Q: What is the target, and where does the binder sit on it?

A: It is an ArsR-type helix-turn-helix domain protein from Alphaproteobacteria. The site is mostly helical, with a hydrophobic surface bordered by arginines. The binder is a 69-residue minibinder with three helices. Every structure and outcome here is a computed view of the interface, not a laboratory measurement.

Q: The target sequence is: MDQKAALDAFAALAHPTRLAVFRFLVREVPNGVPALAISEALDARPSTMSGHLSVMKSAGLVSTTRNHREILYAAHLPAISALVGFLLSDCCGGQIDRCQDILALLDCEC

The starting binder is: SEEMRRIGRNMAVGALAIADMMAEMAGDEREAAELHRRADRAKTLESPDEIEEELQIGIRTIPKYPAQQ

Predicted starting complex, target first:
Amino acid sequence: MDQKAALDAFAALAHPTRLAVFRFLVREVPNGVPALAISEALDARPSTMSGHLSVMKSAGLVSTTRNHREILYAAHLPAISALVGFLLSDCCGGQIDRCQDILALLDCEC
Amino acid sequence: SEEMRRIGRNMAVGALAIADMMAEMAGDEREAAELHRRADRAKTLESPDEIEEELQIGIRTIPKYPAQQ
Repeated sequence: MDQKAALDAFAALAHPTRLAVFRFLVREVPNGVPALAISEALDARPSTMSGHLSVMKSAGLVSTTRNHREILYAAHLPAISALVGFLLSDCCGGQIDRCQDILALLDCEC
Repeated sequence: SEEMRRIGRNMAVGALAIADMMAEMAGDEREAAELHRRADRAKTLESPDEIEEELQIGIRTIPKYPAQQ
């Protein structure tokens, strides 16, 4: 994951509503959730939810699938692995030994 | 600079949010609740030292949950 992609993802997470959406979708893994159901679960306005989900999808934090006439949103766990790898690469200062245990945790995102 | 503080806040929030998620999946409900509060607070930090401290907390907490579930 390049630096721009990582910074865009962190900026997407740095909003109260988007953070709540992300945490909710992580709890729903592996299931996808329609935008209206996300709005209802979080007691949020549906009119703003589509914009938040669009920002999160563009940042790579959520993925979509189509089920008949609706779009289902799911947390994109490979993006989490990439973000942790980015953090450890920059913040560990190349101390690969300490970083390997953390990266192993995220390799189990399967 | 203001831009660097903004970038740092975003990273701190992100690191704490990831740690929060990992604690929650591991069943560590108390730690997850604490990490959630830290992520919310980090959005408004102005001090570079406080921003870095919260980022380090997030990064160091992630390894506490190394086991695959």

Each step is compared with the reference, the best design so far. The first changes binder M to R at position 22, in helix 1, where the methionine grazes target V84. Which way does binding move?

A: Sharply downward in the prediction, which no longer places the binder reliably. A charge is probably unwelcome beside this hydrophobic part of the target. The start remains the reference.

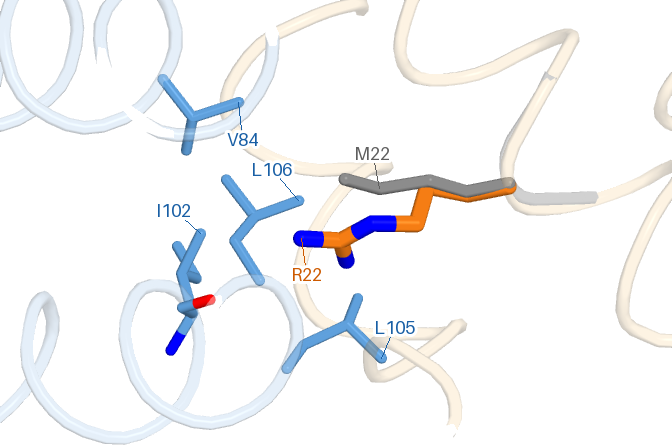
M to R at position 22, overlaid on the reference pose, with the old side chain gray, the new one orange and target V84, I102, L105 and L106 blue. Here and below, any dashes link polar atoms that lie close in one sampled model; some don't hold up in repeat predictions, and the text doesn't count them.

Q: Binder M25, in helix 1, lightly brushes target V26. What's the verdict on M to V at position 25?

A: Unfavourable, with much weaker predicted binding and no dependable pose. Valine is shorter and branches close to the backbone, so it may both lose reach and unsettle the helix. The edit is dropped.

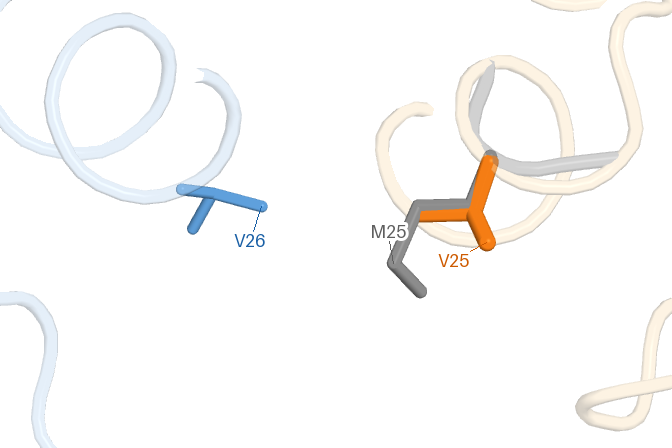
M to V at position 25, overlaid on the reference pose beside target V26.

Q: Binder N10, in helix 1, rests against target F10, A11 and A14, while binder P63, in helix 3, has no consistent partner. Do N to T at position 10 and P to I at position 63 together reduce the binder's hold?

A: Yes, the predicted hold is greatly reduced, and the placement becomes uncertain. Threonine may fit poorly where asparagine lies against the target, but the two edits cannot be judged separately. Neither is kept.

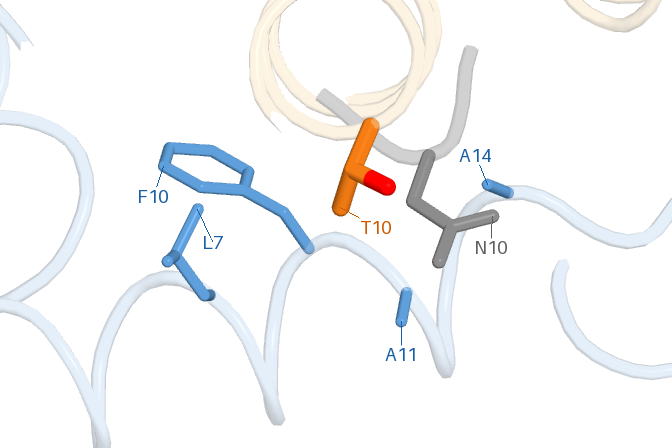
N to T at position 10, with target L7, F10, A11 and A14.

Q: Binder I62, in helix 3, leans on target V84. What does I to M at position 62 do to the strength of the complex?

A: It is predicted to weaken it severely, leaving no trustworthy arrangement. Both side chains are hydrophobic, which suggests that isoleucine's compact, branched shape matters here. The reference keeps I62.

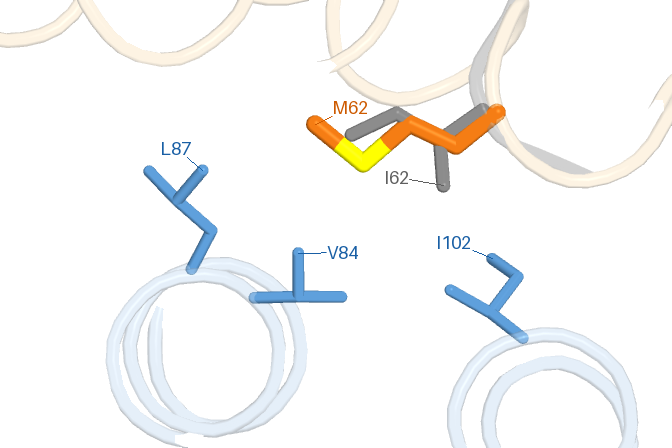
I to M at position 62, overlaid on the reference pose near target V84, L87 and I102.

Q: Binder I59, also in helix 3, meets target L87. Is I to F at position 59 something I'd regret ordering?

A: Probably, as predicted binding gets much worse and the binder has no clear seat. A rigid aromatic ring may be too bulky for the space beside that leucine. The edit is set aside.

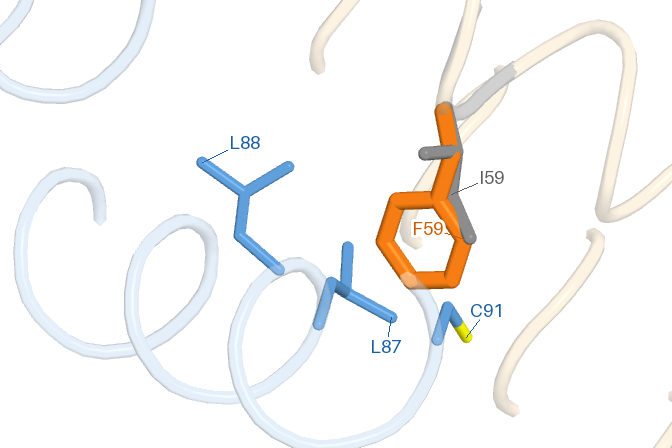
I to F at position 59, overlaid on the reference pose near target L87, L88 and C91.

Q: Binder G14, in helix 1, just reaches target F10 and L13. For G to A at position 14, in which direction does binding go?

A: Predicted binding deteriorates badly, with no reliable docking. Alanine usually suits a helix better than glycine, but here the helix may pass so near the target that even a methyl group crowds it. Glycine stays.

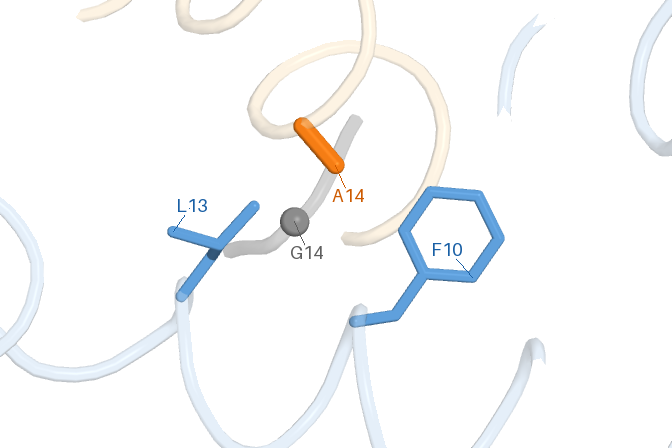
G to A at position 14, with target F10 and L13.

Q: What's the verdict on G to D at position 14, replacing that same glycine beside target F10 and L13?

A: Strongly unfavourable in the prediction, and the pose is unresolved. Aspartate probably adds to the crowding the cost of burying a charge among nonpolar side chains. The reference is unchanged.

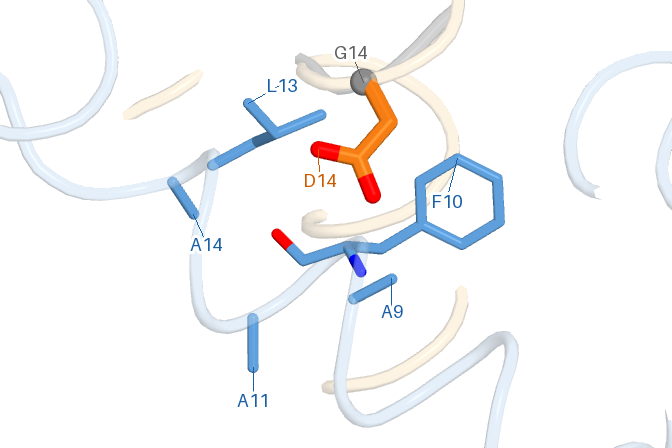
G to D at position 14, overlaid on the reference pose near target F10, L13 and A14.

Q: Binder M11, in helix 1, lies against target L7 and F10, and binder A39, in helix 2, makes no lasting contact. How does the hold respond to M to A at position 11 with A to L at position 39?

A: The modelled hold is far weaker, with no convincing bound position. Alanine plausibly leaves a gap where methionine fills the interface, although the added leucine could also disturb the binder's fold. Both edits are dropped.

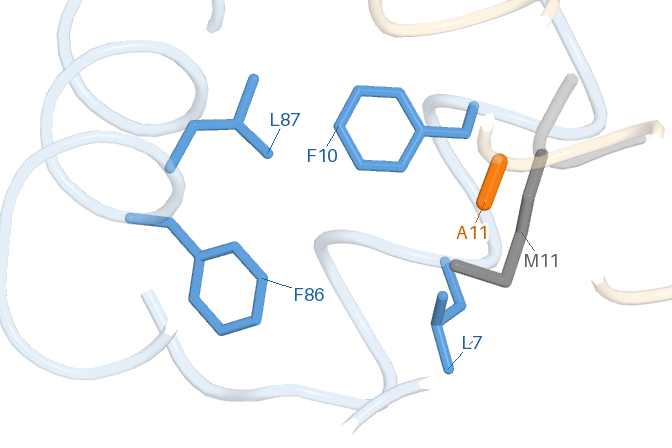
M to A at position 11, with target L7, F10, F86 and L87.

Q: Binder V13, in helix 1, sits against target A14. What does V to M at position 13 do to the complex?

A: It weakens the predicted complex greatly, and the new contacts cannot be read with confidence. The longer side chain may not fit against this target loop. Valine is retained.

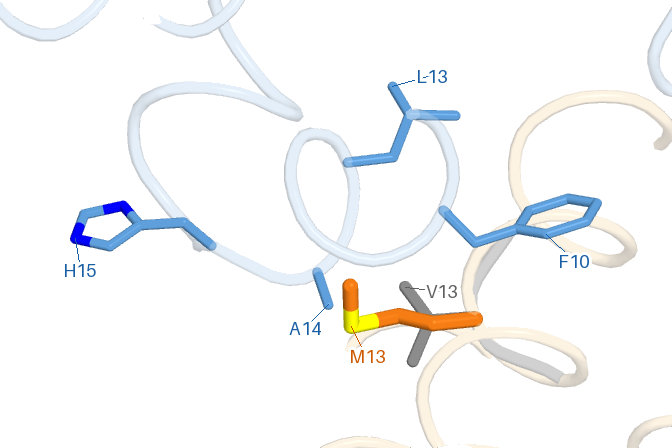
V to M at position 13, overlaid on the reference pose near target F10, L13, A14 and H15.

Q: Back to binder I59 and its contact with target L87. Would I regret ordering I to K at position 59?

A: Probably, since binding is expected to get much worse, with no settled pose. Lysine brings a charge to a hydrophobic contact. Taken with the phenylalanine result, this suggests that both shape and nonpolar character matter, and isoleucine stays.

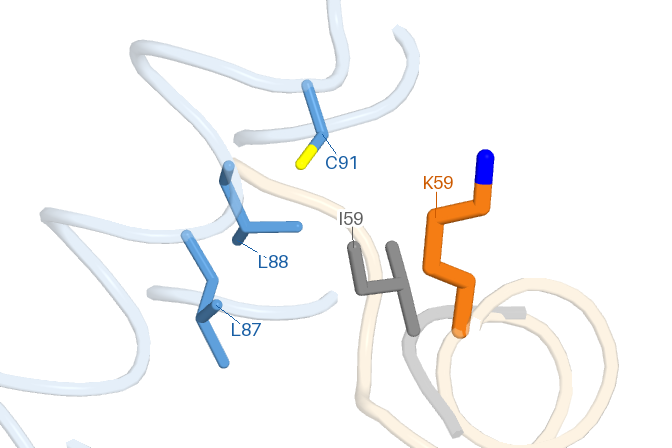
I to K at position 59, overlaid on the reference pose near target L87, L88 and C91.

Q: Binder D20, in helix 1, forms a salt bridge with target R23, while binder P66, in helix 3, has no regular contact. Which way does binding move with D to E at position 20 and P to L at position 66?

A: Upward, with a large predicted improvement. Binder E20 keeps the bridge, and L66 grazes target L88. Target R23 loses its bridge to binder E24, but gains one to binder D40 and a backbone hydrogen bond with binder H36. Binder I51 also meets target L103. Glutamate's extra reach may let the arginine settle between helices 1 and 2, while replacing proline may steady helix 3. Neither edit can take the credit alone, and both enter the new reference.

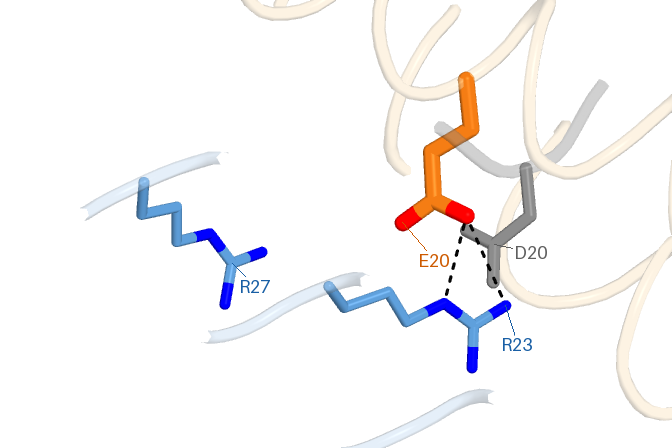
D to E at position 20, with target R23 and R27.

Q: In this reference, binder K43, in helix 2, touches target P16. What's the verdict on K to L at position 43?

A: Favourable, with much stronger predicted binding. Leucine covers target A14 and H15 as well as P16, probably because a branched, uncharged side chain fits this loop and helix start more snugly. Binder A17 gains contact with target F22, and binder H36 adds a hydrogen bond to target R23. Binder M4, I51 and E52 lose their respective contacts with target D107, L103 and D101, so those appear dispensable. This variant becomes the reference.

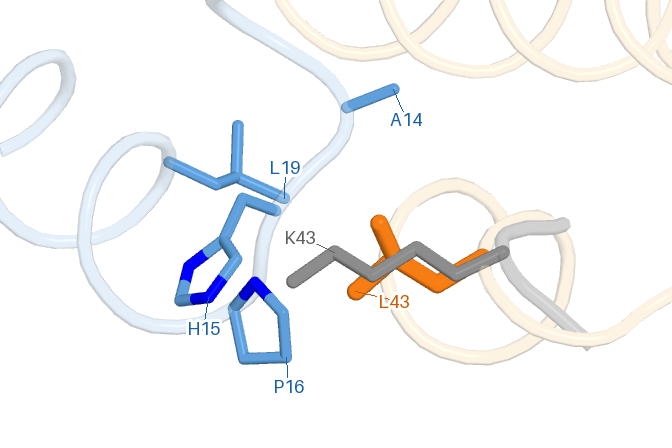
K to L at position 43, with the old binder overlaid on the new pose near target A14, H15, P16 and L19.

Q: Binder M21, in helix 1, nestles against target V26 and I80, and binder A67, in a loop, has no stable partner. Do M to K at position 21 and A to L at position 67 loosen or tighten the hold?

A: They loosen it drastically in the prediction, leaving the placement in doubt. A charge between two hydrophobic target residues is the likelier cause, though the loop edit cannot be excluded. Neither carries forward.

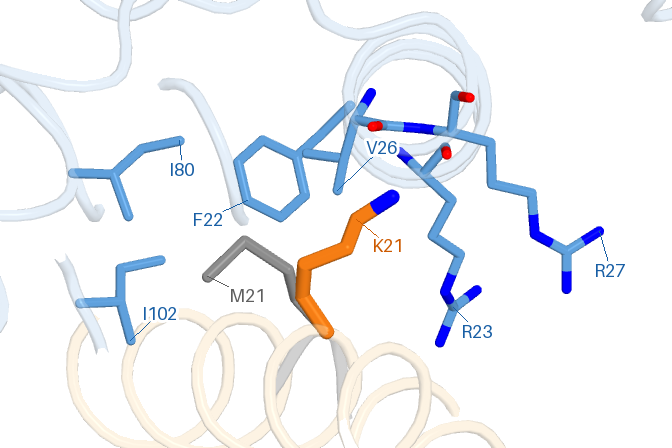
M to K at position 21, overlaid on the reference pose near target F22, V26 and I80.

Q: Binder D40, in helix 2, makes a salt bridge to target R23. What does D to W at position 40 do to the strength of the complex?

A: It is predicted to weaken it. Tryptophan lies against target P16, while binder V13 and I62 pick up target L19 and V84, respectively. However, target R23 loses both the bridge and its backbone hydrogen bond with binder H36. The added packing apparently does not repay those polar losses, so aspartate stays.

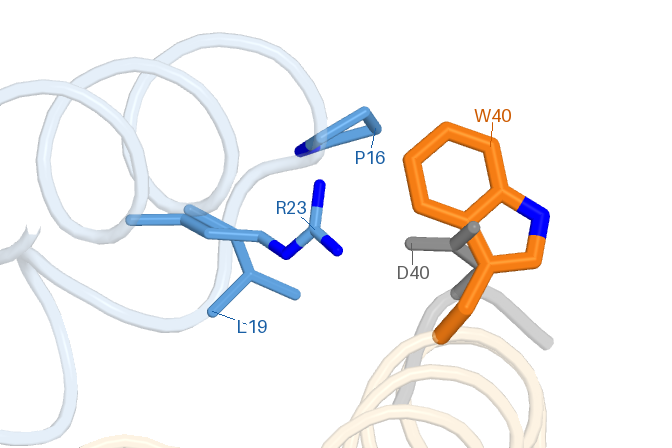
D to W at position 40, with target P16, L19 and R23.

Q: In helix 2, binder H36 presses on target R23 and hydrogen bonds to it, while binder R41 has no persistent contact. Would I regret ordering H to E at position 36 with R to K at position 41?

A: Not really, as predicted binding is about the same. Binder E36 keeps the packing and the backbone hydrogen bond but lacks the other hydrogen bond, and K41 finds no partner. Contacts from binder A17 to target F22 and from binder E24 to target R27 also thin out. Histidine itself seems not to be essential, but the reference stands.

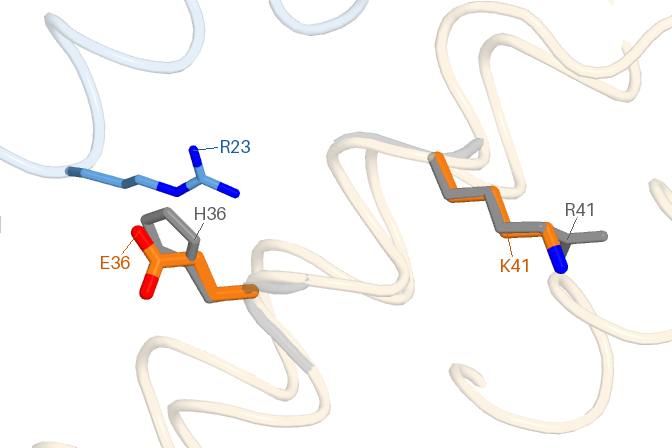
H to E at position 36 and R to K at position 41, with the old binder overlaid on the new pose near target R23.

Q: Binder M22 has no consistent target contact in the current reference. For M to F at position 22, does binding move either way?

A: There is no real change in the prediction. Phenylalanine reaches target V84 without evident benefit. Set beside the arginine result on the starting design, this suggests that the position tolerates hydrophobic bulk better than charge. Methionine stays.

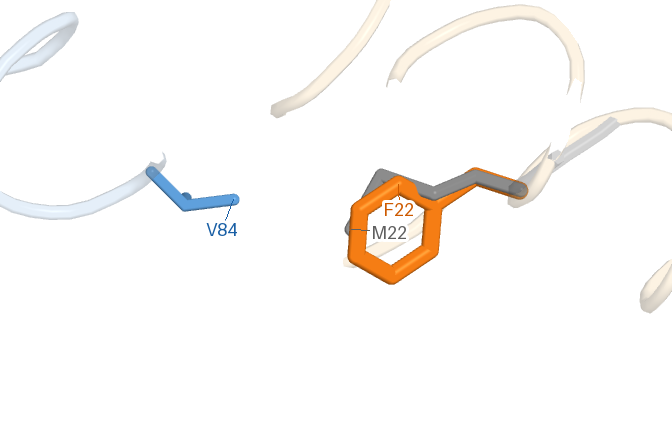
M to F at position 22, with the old binder overlaid on the new pose beside target V84.

Q: Binder L55, in helix 3, makes no sustained contact with the target. What's the verdict on L to M at position 55?

A: Neutral, with predicted binding about unchanged. Methionine has no regular partner either, although the binder shifts and its I59 reaches target C91. A conservative swap away from the contact surface seems tolerable, but it is not adopted.

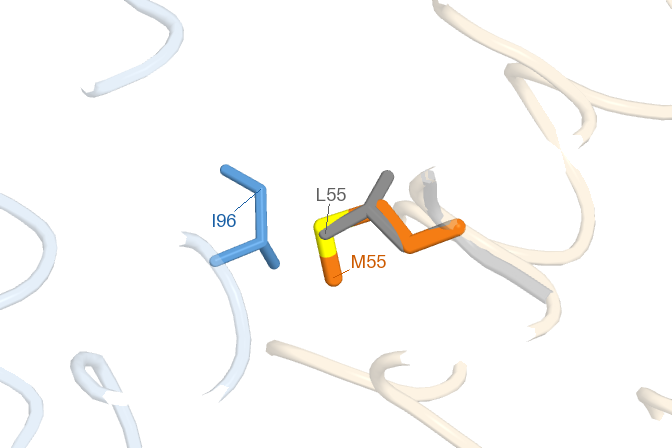
L to M at position 55, with the old binder overlaid on the new pose and target I96 shown.

Q: Binder E20 lies along target R23 and forms a salt bridge with it. Does E to K at position 20 alter the hold?

A: Yes, the predicted hold is greatly reduced, and no credible pose remains. Aspartate and glutamate both pair with this arginine, whereas lysine probably repels it. The reference keeps glutamate.

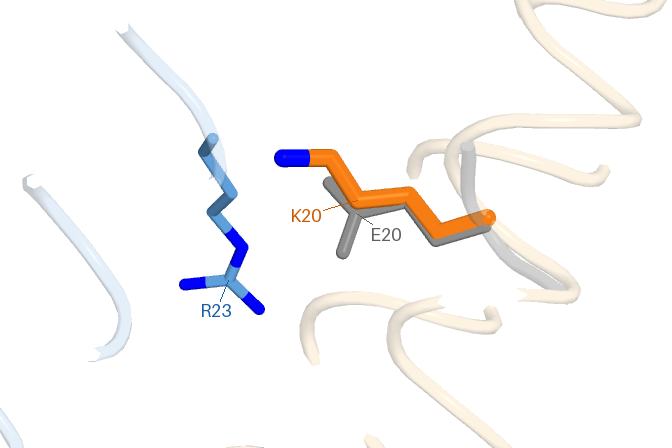
E to K at position 20, overlaid on the reference pose beside target R23.

Q: Binder G14 skims target F10 and L13, and binder H36 touches and hydrogen bonds to target R23. What do G to W at position 14 and H to Q at position 36 do to the complex?

A: They weaken it greatly in the prediction. Tryptophan contacts target F10, L13, L83, V84 and L87, but the binder moves. Its M11, V13 and A15 lose target L7, A14 and L87, respectively, while its I18 and E52 gain target F22 and L103. Binder Q36 still touches target R23, without the hydrogen bonds. The large ring probably pushes helix 1 out of place, consistent with the other glycine replacements, though the glutamine may contribute. Neither edit is kept.

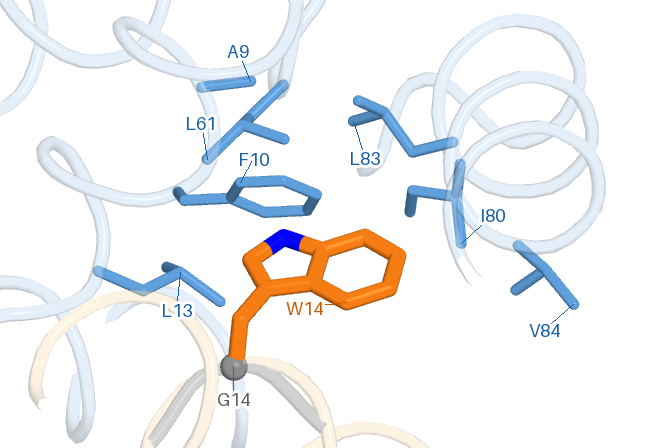
G to W at position 14, with the old binder overlaid on the new pose near target F10, L13, L83 and V84.

Q: Which design comes out best overall?

A: The one carrying D to E at position 20, K to L at position 43 and P to L at position 66. It is predicted to bind far better than the start, with a confidently modelled interface. Its sequence is: SEEMRRIGRNMAVGALAIAEMMAEMAGDEREAAELHRRADRALTLESPDEIEEELQIGIRTIPKYLAQQ

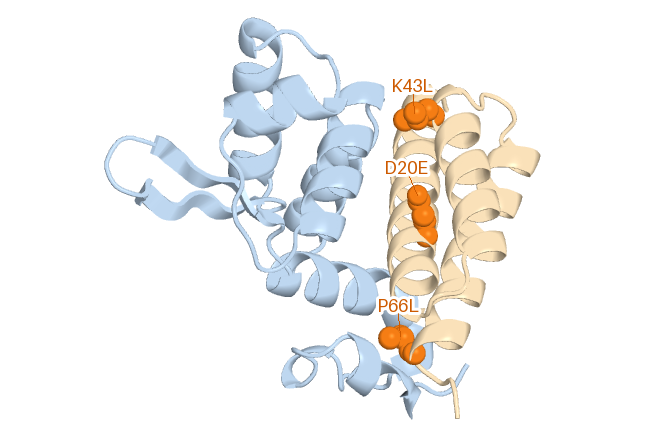
The whole final complex, with the target pale blue, the binder pale orange and the side chains that differ from the start as orange spheres.

Q: So what does this target want from a binder?

A: The predictions favour a closely fitted, largely nonpolar face on helix 1. Binder N10, M11 and V13 cover target L7, F10, A11 and A14, while binder A15, A17, I18 and M21 meet target F22, V26, I80, L83 and L87. Glycine is preferred at binder position 14. On helix 3, binder I59 and P63 meet target L87 and L88, and isoleucine fares best at both 59 and 62. On helix 2, leucine at 43 suits the patch from target A14 to P16.

At the polar edge, they favour acidic side chains, with binder E20 and D40 pairing with target R23, and binder E24 with target R27. Binder position 36 also supports target R23, and seems to accept either histidine or glutamate.

They disfavour positive charge at binder positions 20, 22 and 59, and probably 21, as well as extra bulk at 13, 14 and 59 and valine at 25. They also argue against trading the salt bridge at 40 for a large aromatic ring, even though the ring brings new contacts.